Researcher: The target is the PadR N-terminal domain-containing transcription regulator from Ignavibacteria: MKYLSRPEEFVLLIIYQIEGEAYGNNIRKQLTEMTGKYWSIGSVYVQLDRLENKGYVKSYTGKATAERGGRAKRCYEITKEGFERLVEIQKTNKMFWNNIPDLSFEKKK

The starting design is a 91-residue minibinder: SRAERQRELRLAAYRLMSDAAAGIEQNPELRAAISEEEYERLYLEAQEEFLDSLKAFIDEVSDDPEDAAFLEGIYAMFYGDYLSDKAEVEQ

Predicted complex (target, then binder):
Amino acid sequence: MKYLSRPEEFVLLIIYQIEGEAYGNNIRKQLTEMTGKYWSIGSVYVQLDRLENKGYVKSYTGKATAERGGRAKRCYEITKEGFERLVEIQKTNKMFWNNIPDLSFEKKK
Amino acid sequence: SRAERQRELRLAAYRLMSDAAAGIEQNPELRAAISEEEYERLYLEAQEEFLDSLKAFIDEVSDDPEDAAFLEGIYAMFYGDYLSDKAEVEQ
């Protein structure tokens, strides 16, 4: 199993947890909200490409409403392999964090 | 190689996308000053600017039909997304 970069991991997690269909712009919006930092739309597509090439996401034509002339977006969903990778990442993170006390910006005396 | 060239073209297209949206994405004062609906309309304008820039880029590389065809595939995908977004915003 290959290591994911932090941006790849974040995008994969967002795809997993988004209600409804995940697509470039709503992934970017959610990343900005969750991290409190700037995420460009182009960088999101770089991560989506990388994840798709690794087999962790797949793209599909999302649901179109007939009332809007059948227009749809390119959407992304997590694969079985992607989900399994997240499980492994979560387990590994727990192993590292279980031995770290709660950290604080304030120094205790 | 062809694969390396196509990777370069894809990254250039994604940079055009980020450049077109930068005035909106990197502007917290604007974000705070306008409604979600207004923000979405500005984002549509950024998508239009991106597509125009990508079309110009395709014209720039038109002497290489493989490069042009590759970028046209990218254009078609994002044009479809744009039309879907536009329909949602304009209803």

Where do they meet?

Modeller: The binder's first helix lies against the target helix carrying Ile41, Gly42, Tyr45, Val46 and Asp49. Its third helix approaches target Asn25, Arg28 and Lys29, and its fourth reaches Tyr45 and the basic stretch from Arg68 to Arg74. All structures and binding effects here come from computation, not measurement. Each mutant is built on the best design so far, called the reference.

Researcher: Does F78K weaken binding?

Modeller: Yes, severely, by prediction. Binder Phe78, in the fourth helix, rests against target Tyr45. With lysine there, no reliable bound arrangement emerges. A flexible, charged chain is probably a poor substitute for a nonpolar ring.

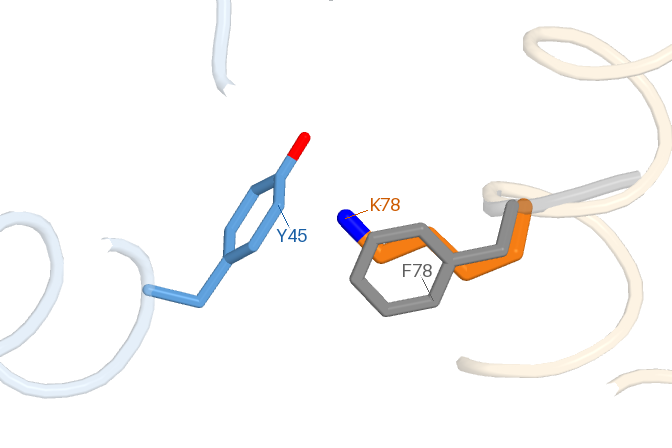
F78K beside target Tyr45, with the mutant overlaid on the earlier design's pose, the old side chain gray, the new one orange and target residues blue. In every panel, a dashed line is a polar contact in that particular model; the discussion ignores those that don't recur across predictions.

Researcher: Is binding better after R10K, or not?

Modeller: Better, as modelled. Binder Arg10, in the first helix, forms a salt bridge with target Asp49. Lysine keeps that pairing and also lies against the aspartate, while binder Glu25 settles against target Ile41. These small shifts do not clearly explain the gain. This mutant becomes the reference.

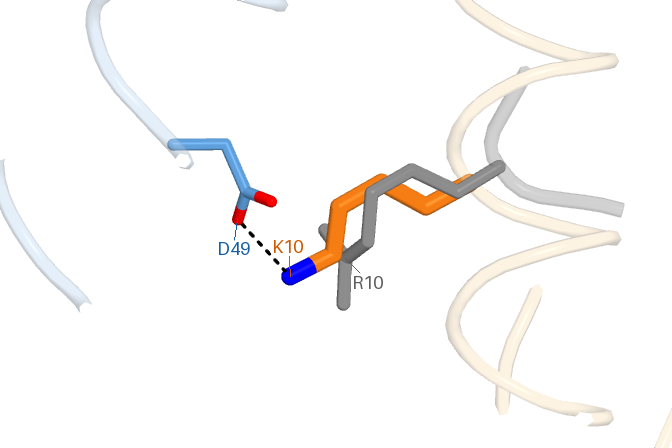
R10K with target Asp49.

Researcher: What would you expect from M17L?

Modeller: Expect stronger binding, probably. Both side chains at this first-helix position contact target Ile41 and Tyr45, but leucine is less flexible and may fit that hydrophobic surface at lower cost. Elsewhere, binder Ser84 gains contact with target Arg68, and binder Tyr43 lets go of target Arg28. Leu17 is carried forward.

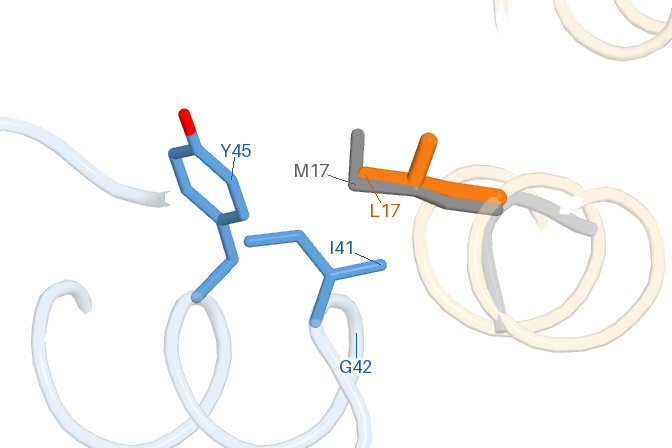
M17L with target Ile41, Gly42 and Tyr45.

Researcher: Is E25L a gain or a loss for binding?

Modeller: Seemingly neither; the prediction is a wash. Binder Glu25, in the first helix, has a salt bridge to target Arg28 and hydrogen bonds to Tyr38 and the Ile41 backbone. Leucine gives these up but still leans on Arg28 and Ile41. Nonpolar contact may make up for the lost polar bonds. Glu25 stays.

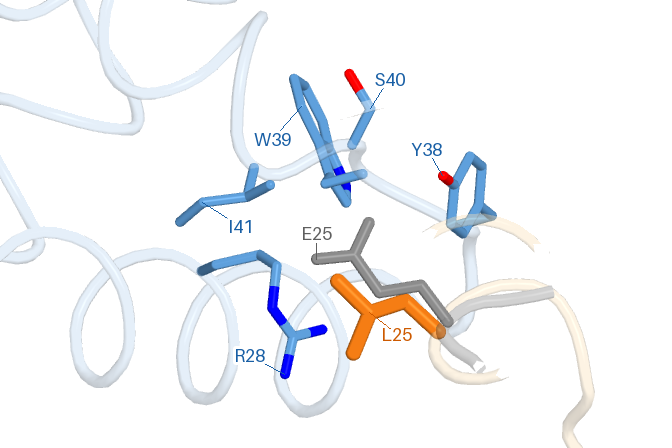
E25L with target Arg28, Tyr38, Ser40 and Ile41.

Researcher: Following F78N, how does the binder compare with the reference?

Modeller: It is predicted to bind far worse. The phenylalanine's contact with target Tyr45 gives way to a complex too uncertain to interpret. Asparagine is uncharged, so lysine's charge is unlikely to be the whole problem at this position. Both replacements remove the ring and add polarity.

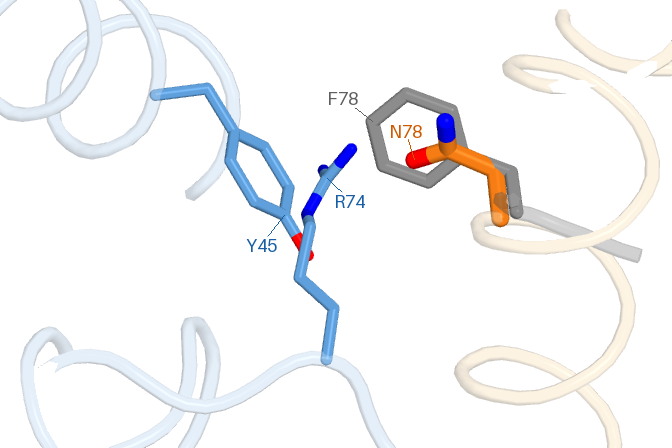
F78N with target Tyr45 and Arg74.

Researcher: Does S18A weaken binding?

Modeller: Yes, it is expected to. Binder Ser18, in the first helix, hydrogen-bonds to target Ser40 and the Gly42 backbone. Alanine has no hydroxyl and only grazes them, which probably accounts for the decline. Binder Tyr14 also loses contact with Gly42, and binder Gln91 its hydrogen bond to the target's Glu67 backbone.

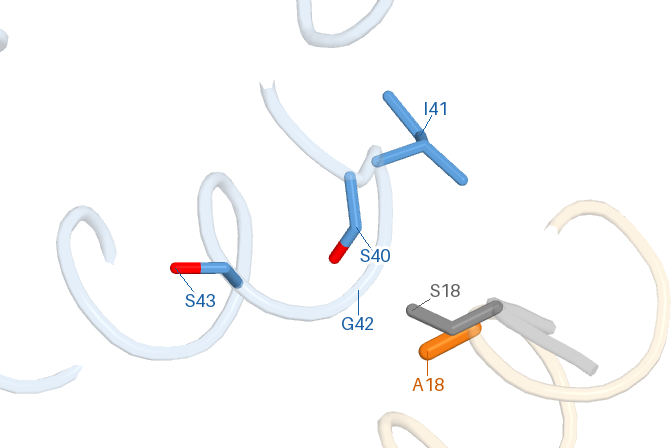
S18A with target Ser40, Ile41, Gly42 and Ser43.

Researcher: Is binding better after R7Q, or not?

Modeller: Not better; essentially unchanged in the prediction. In the current reference, binder Arg7, early in the first helix, has no consistent partner on the target. Glutamine adds a hydrogen bond to target Asp49, but perhaps contributes little because binder Lys10 already pairs with that residue. Arg7 stays.

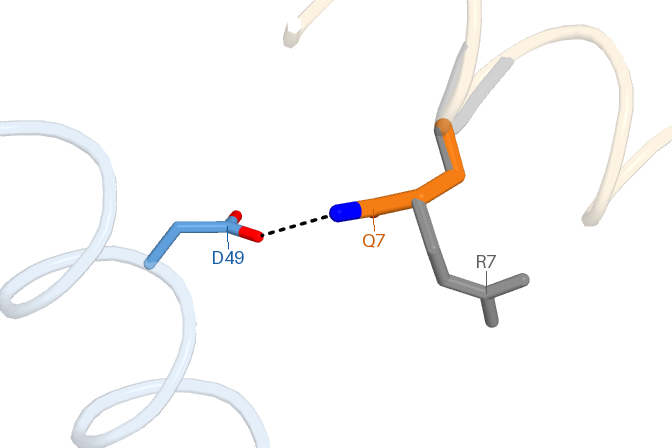
R7Q with target Asp49.

Researcher: What would you expect from Y43Q?

Modeller: Expect roughly unchanged binding. Binder Tyr43, in the third helix, lies against target Asn25, which glutamine hardly reaches. Meanwhile, binder Glu88 picks up a salt bridge with target Arg68. Either the ring adds little or the new pairing offsets its loss. The replacement is not kept.

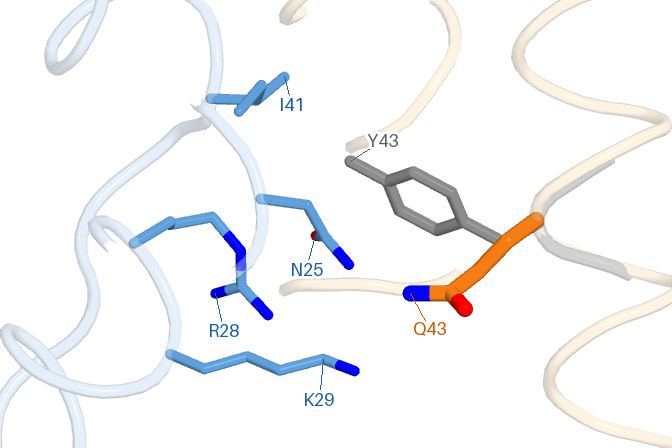
Y43Q with target Asn25, Arg28, Lys29 and Ile41.

Researcher: Is E88N a gain or a loss?

Modeller: A predicted gain. Binder residue 88, late in the fourth helix, keeps its backbone hydrogen bond to the backbone of target Glu67, but asparagine rests on Arg68 where glutamate rested on Glu67. Binder Ser84 now hydrogen-bonds to Arg68 and the Arg71 backbone, and binder Asp85 forms a salt bridge with Arg68.

Removing a negative charge beside Glu67 may let this target loop settle more snugly. That apparently outweighs losing Ser84's contact with target Lys73 and binder Gln91's bond to the Glu67 backbone. This mutant is the new reference.

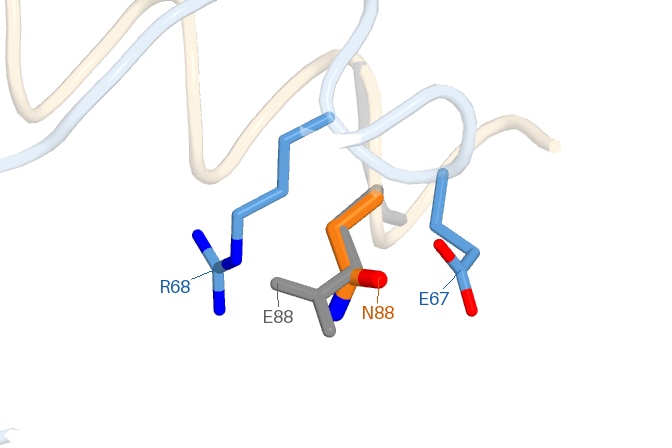
E88N with target Glu67 and Arg68.

Researcher: Following Y14L, how does the binder compare with the reference?

Modeller: Its computed binding is far worse. Binder Tyr14, in the first helix, spans target Gly42, Tyr45 and Val46. Leucine reaches Tyr45 and Val46 but leaves Gly42, and binder Ser18 loses its hydrogen bond there. Glycine has no side chain, so a broad ring may be needed to fill the space above it. New salt bridges from binder Glu36 and Glu40 to target Lys29 do not compensate.

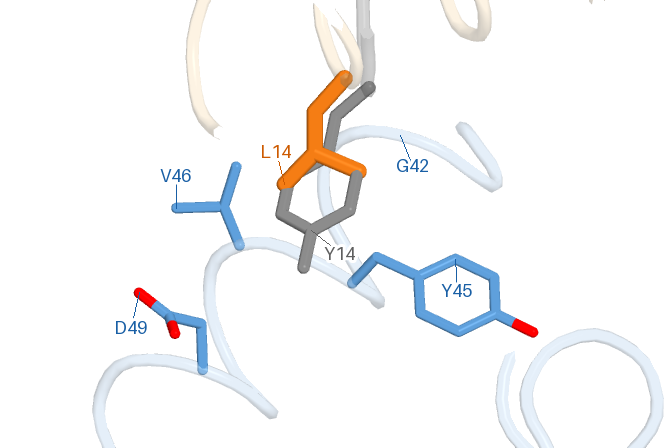
Y14L with target Gly42, Tyr45, Val46 and Asp49.

Researcher: Does L11F weaken binding?

Modeller: No, modelled binding looks unaffected. Binder Leu11, in the first helix, touches target Val46. Phenylalanine keeps that contact and extends to Asp49. There seems to be room for a ring, though a carboxylate offers it little hydrophobic surface. Leu11 stays.

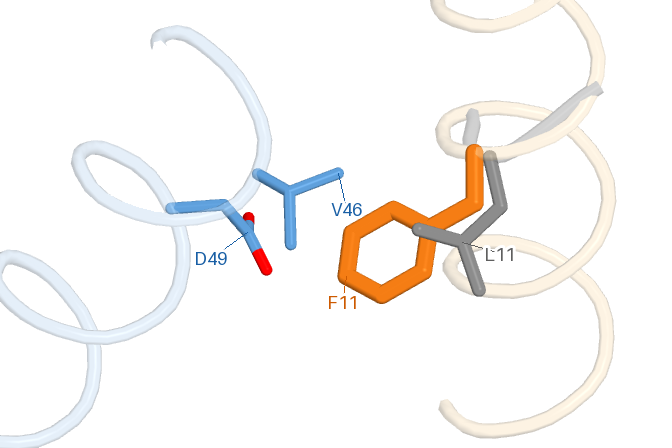
L11F with target Val46 and Asp49.

Researcher: Is binding better after Q91N, or not?

Modeller: Not better; it is predicted to be about the same. This is the binder's last residue, in a loop, and either amide lies against target Glu67. Shortening a side chain at a probably mobile end matters little, even with a new salt bridge from binder Glu36 to target Lys29. The reference stands.

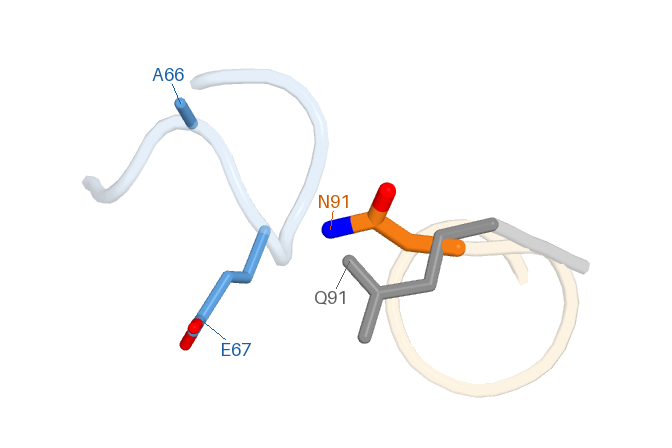
Q91N with target Ala66 and Glu67.

Researcher: What would you expect from Y14V?

Modeller: Expect much weaker binding. Where the binder's tyrosine covers target Gly42, Tyr45 and Val46, valine yields no dependable docking at all. It is smaller than leucine and less suited to a helix. Together, these mutants suggest that being hydrophobic is not enough here without the ring's reach.

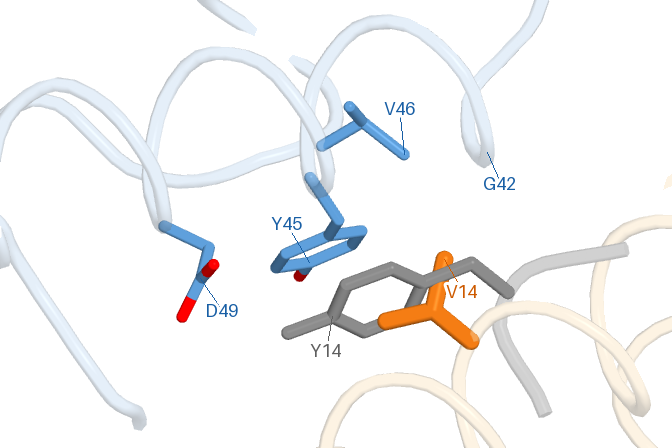
Y14V with target Gly42, Tyr45, Val46 and Asp49.

Researcher: Is A87P a gain or a loss?

Modeller: A large loss, by prediction. Binder Ala87, in the fourth helix, sits against target Arg68, whereas proline makes no lasting contact. Binder Ser84 loses its bonds to Arg68 and the Arg71 backbone, turning to target Lys73 instead. Proline cannot donate a backbone hydrogen bond, so it probably distorts the helix where it meets the target loop.

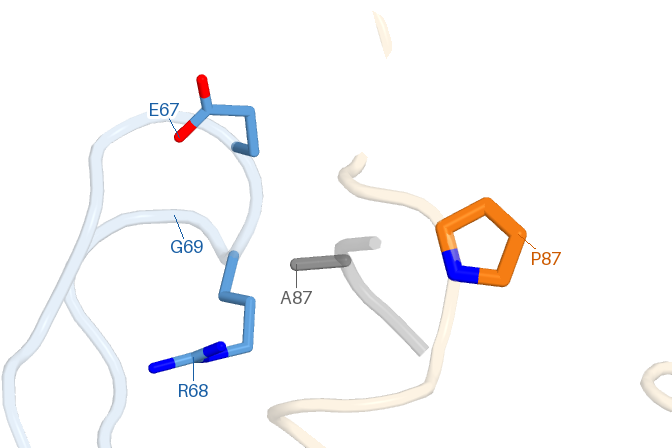
A87P with target Glu67, Arg68 and Gly69.

Researcher: Following K10R, how does the binder compare with the reference?

Modeller: It is expected to bind comparably. This restores the binder's original arginine, which now lies against target Asp49 and forms the salt bridge just as lysine does. Lysine's earlier advantage therefore looks modest or dependent on the surrounding sequence, and either positive residue seems suitable. Lys10 stays.

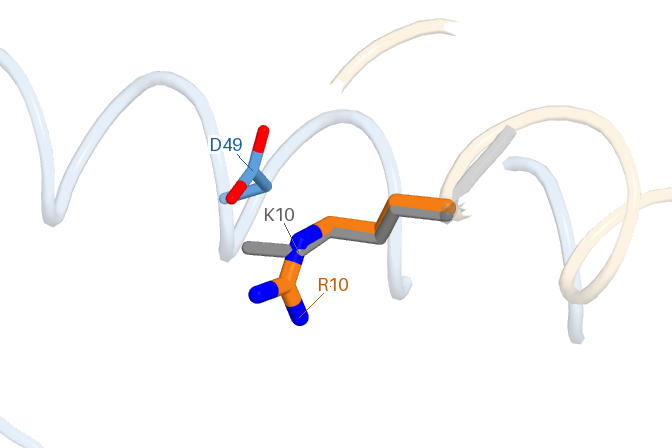
K10R with target Asp49.

Researcher: Does A22E weaken binding?

Modeller: No, computed binding looks unaffected. Binder residue 22, in the first helix, only skims target Tyr38 as either alanine or glutamate, so the added charge probably faces solvent. The salt bridge from binder Glu36 to target Lys29 appears again without evident benefit. Ala22 stays.

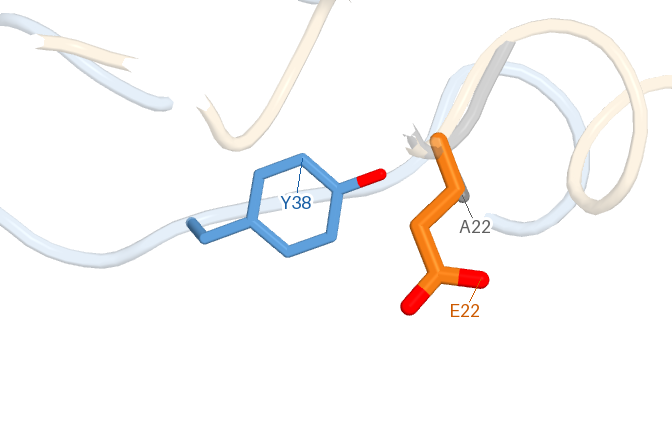
A22E with target Tyr38.

Researcher: Is binding better after F78Y, or not?

Modeller: It is not; the prediction is far worse. Tyrosine preserves the ring that the binder sets against target Tyr45, yet no trustworthy pose results, so aromatic character alone is insufficient. The hydroxyl may crowd the site or be buried without a partner. Like lysine and asparagine, it brings a polar group to a position that seems to need a nonpolar one.

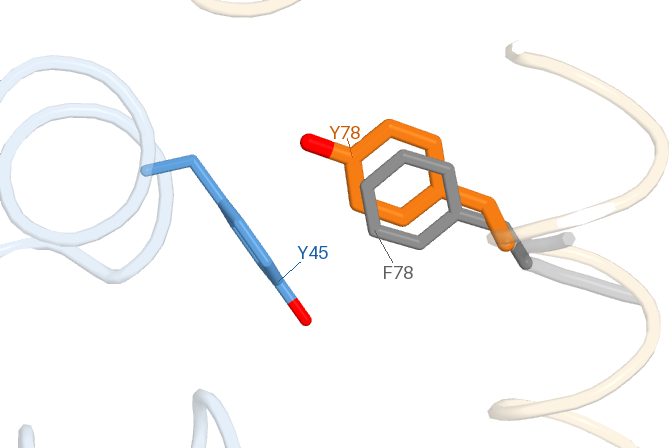
F78Y with target Tyr45.

Researcher: What would you expect from S84T?

Modeller: Expect much weaker binding. Binder Ser84, in the fourth helix, hydrogen-bonds to target Arg68 and the Arg71 backbone. Threonine touches Arg68 and Lys73 but makes neither bond. The salt bridge from binder Asp85 to Arg68 also goes, as does the backbone bond from binder Asn88 to target Glu67. The extra methyl group plausibly pushes the loop out of place.

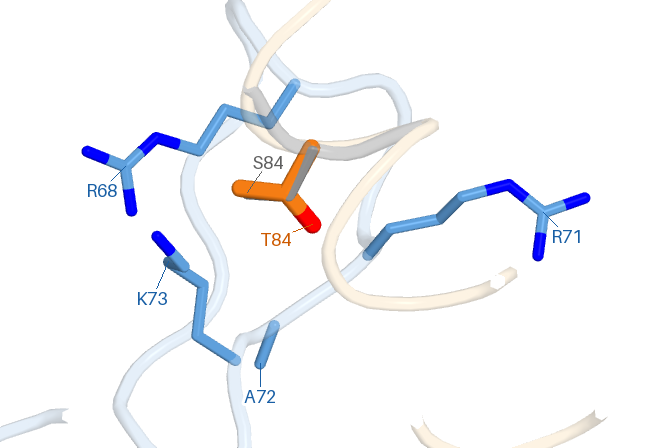
S84T with target Arg68, Arg71, Ala72 and Lys73.

Researcher: Is L17V a gain or a loss?

Modeller: A heavy loss, as modelled. Binder Leu17 contacts target Ile41 and Tyr45, while valine reaches only Ile41. Methionine and leucine both touch the pair, which suggests that this position needs enough length to meet Tyr45. Valine's poorer fit to a helix may add to the cost.

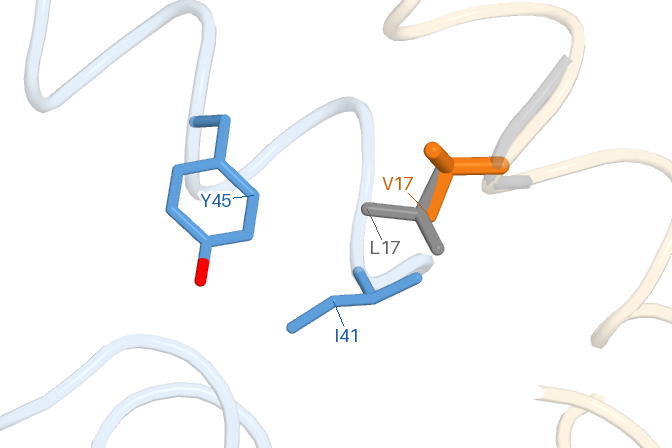
L17V with target Ile41 and Tyr45.

Researcher: Which design comes out best overall?

Modeller: The one carrying R10K, M17L and E88N. Its interface is modelled with confidence, and it is predicted to bind far better than the starting design.

Its sequence is: SRAERQRELKLAAYRLLSDAAAGIEQNPELRAAISEEEYERLYLEAQEEFLDSLKAFIDEVSDDPEDAAFLEGIYAMFYGDYLSDKANVEQ

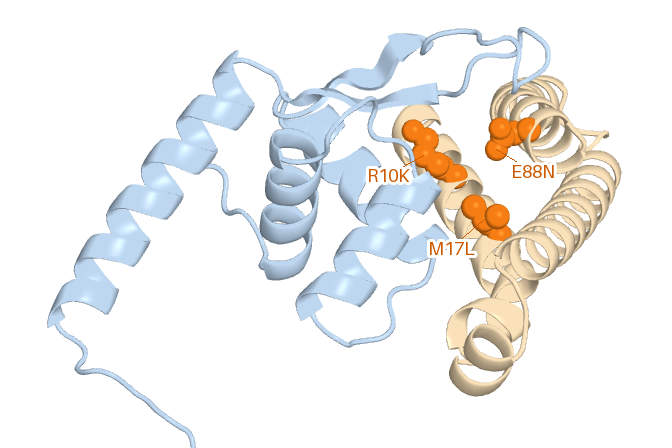
The whole final complex, with the target pale blue, the binder pale orange and the side chains that differ from the start as orange spheres.

Researcher: What does this target want from a binder?

Modeller: The predictions favor close packing around target Tyr45 and its neighbors Ile41, Gly42 and Val46. On the binder, that means tyrosine's broad ring at 14, leucine's reach at 17 and phenylalanine at 78. Beside them, Ser18 supplies a hydroxyl for target Ser40 and the Gly42 backbone, and lysine or arginine at 10 pairs with target Asp49.

At the target loop from Glu67 to Lys73, they favor a small serine at binder position 84, an unbroken helix through Ala87 and a neutral asparagine at 88. That arrangement lets binder Asp85 pair with target Arg68 and Lys73. Binder positions 7, 11, 22, 25, 43 and 91 tolerate the replacements tried, and extra salt bridges to target Lys29 bring no evident reward.

They argue against smaller aliphatic residues at binder position 14, valine at 17, losing the hydroxyl at 18, polar groups at 78, branching at 84 and proline at 87.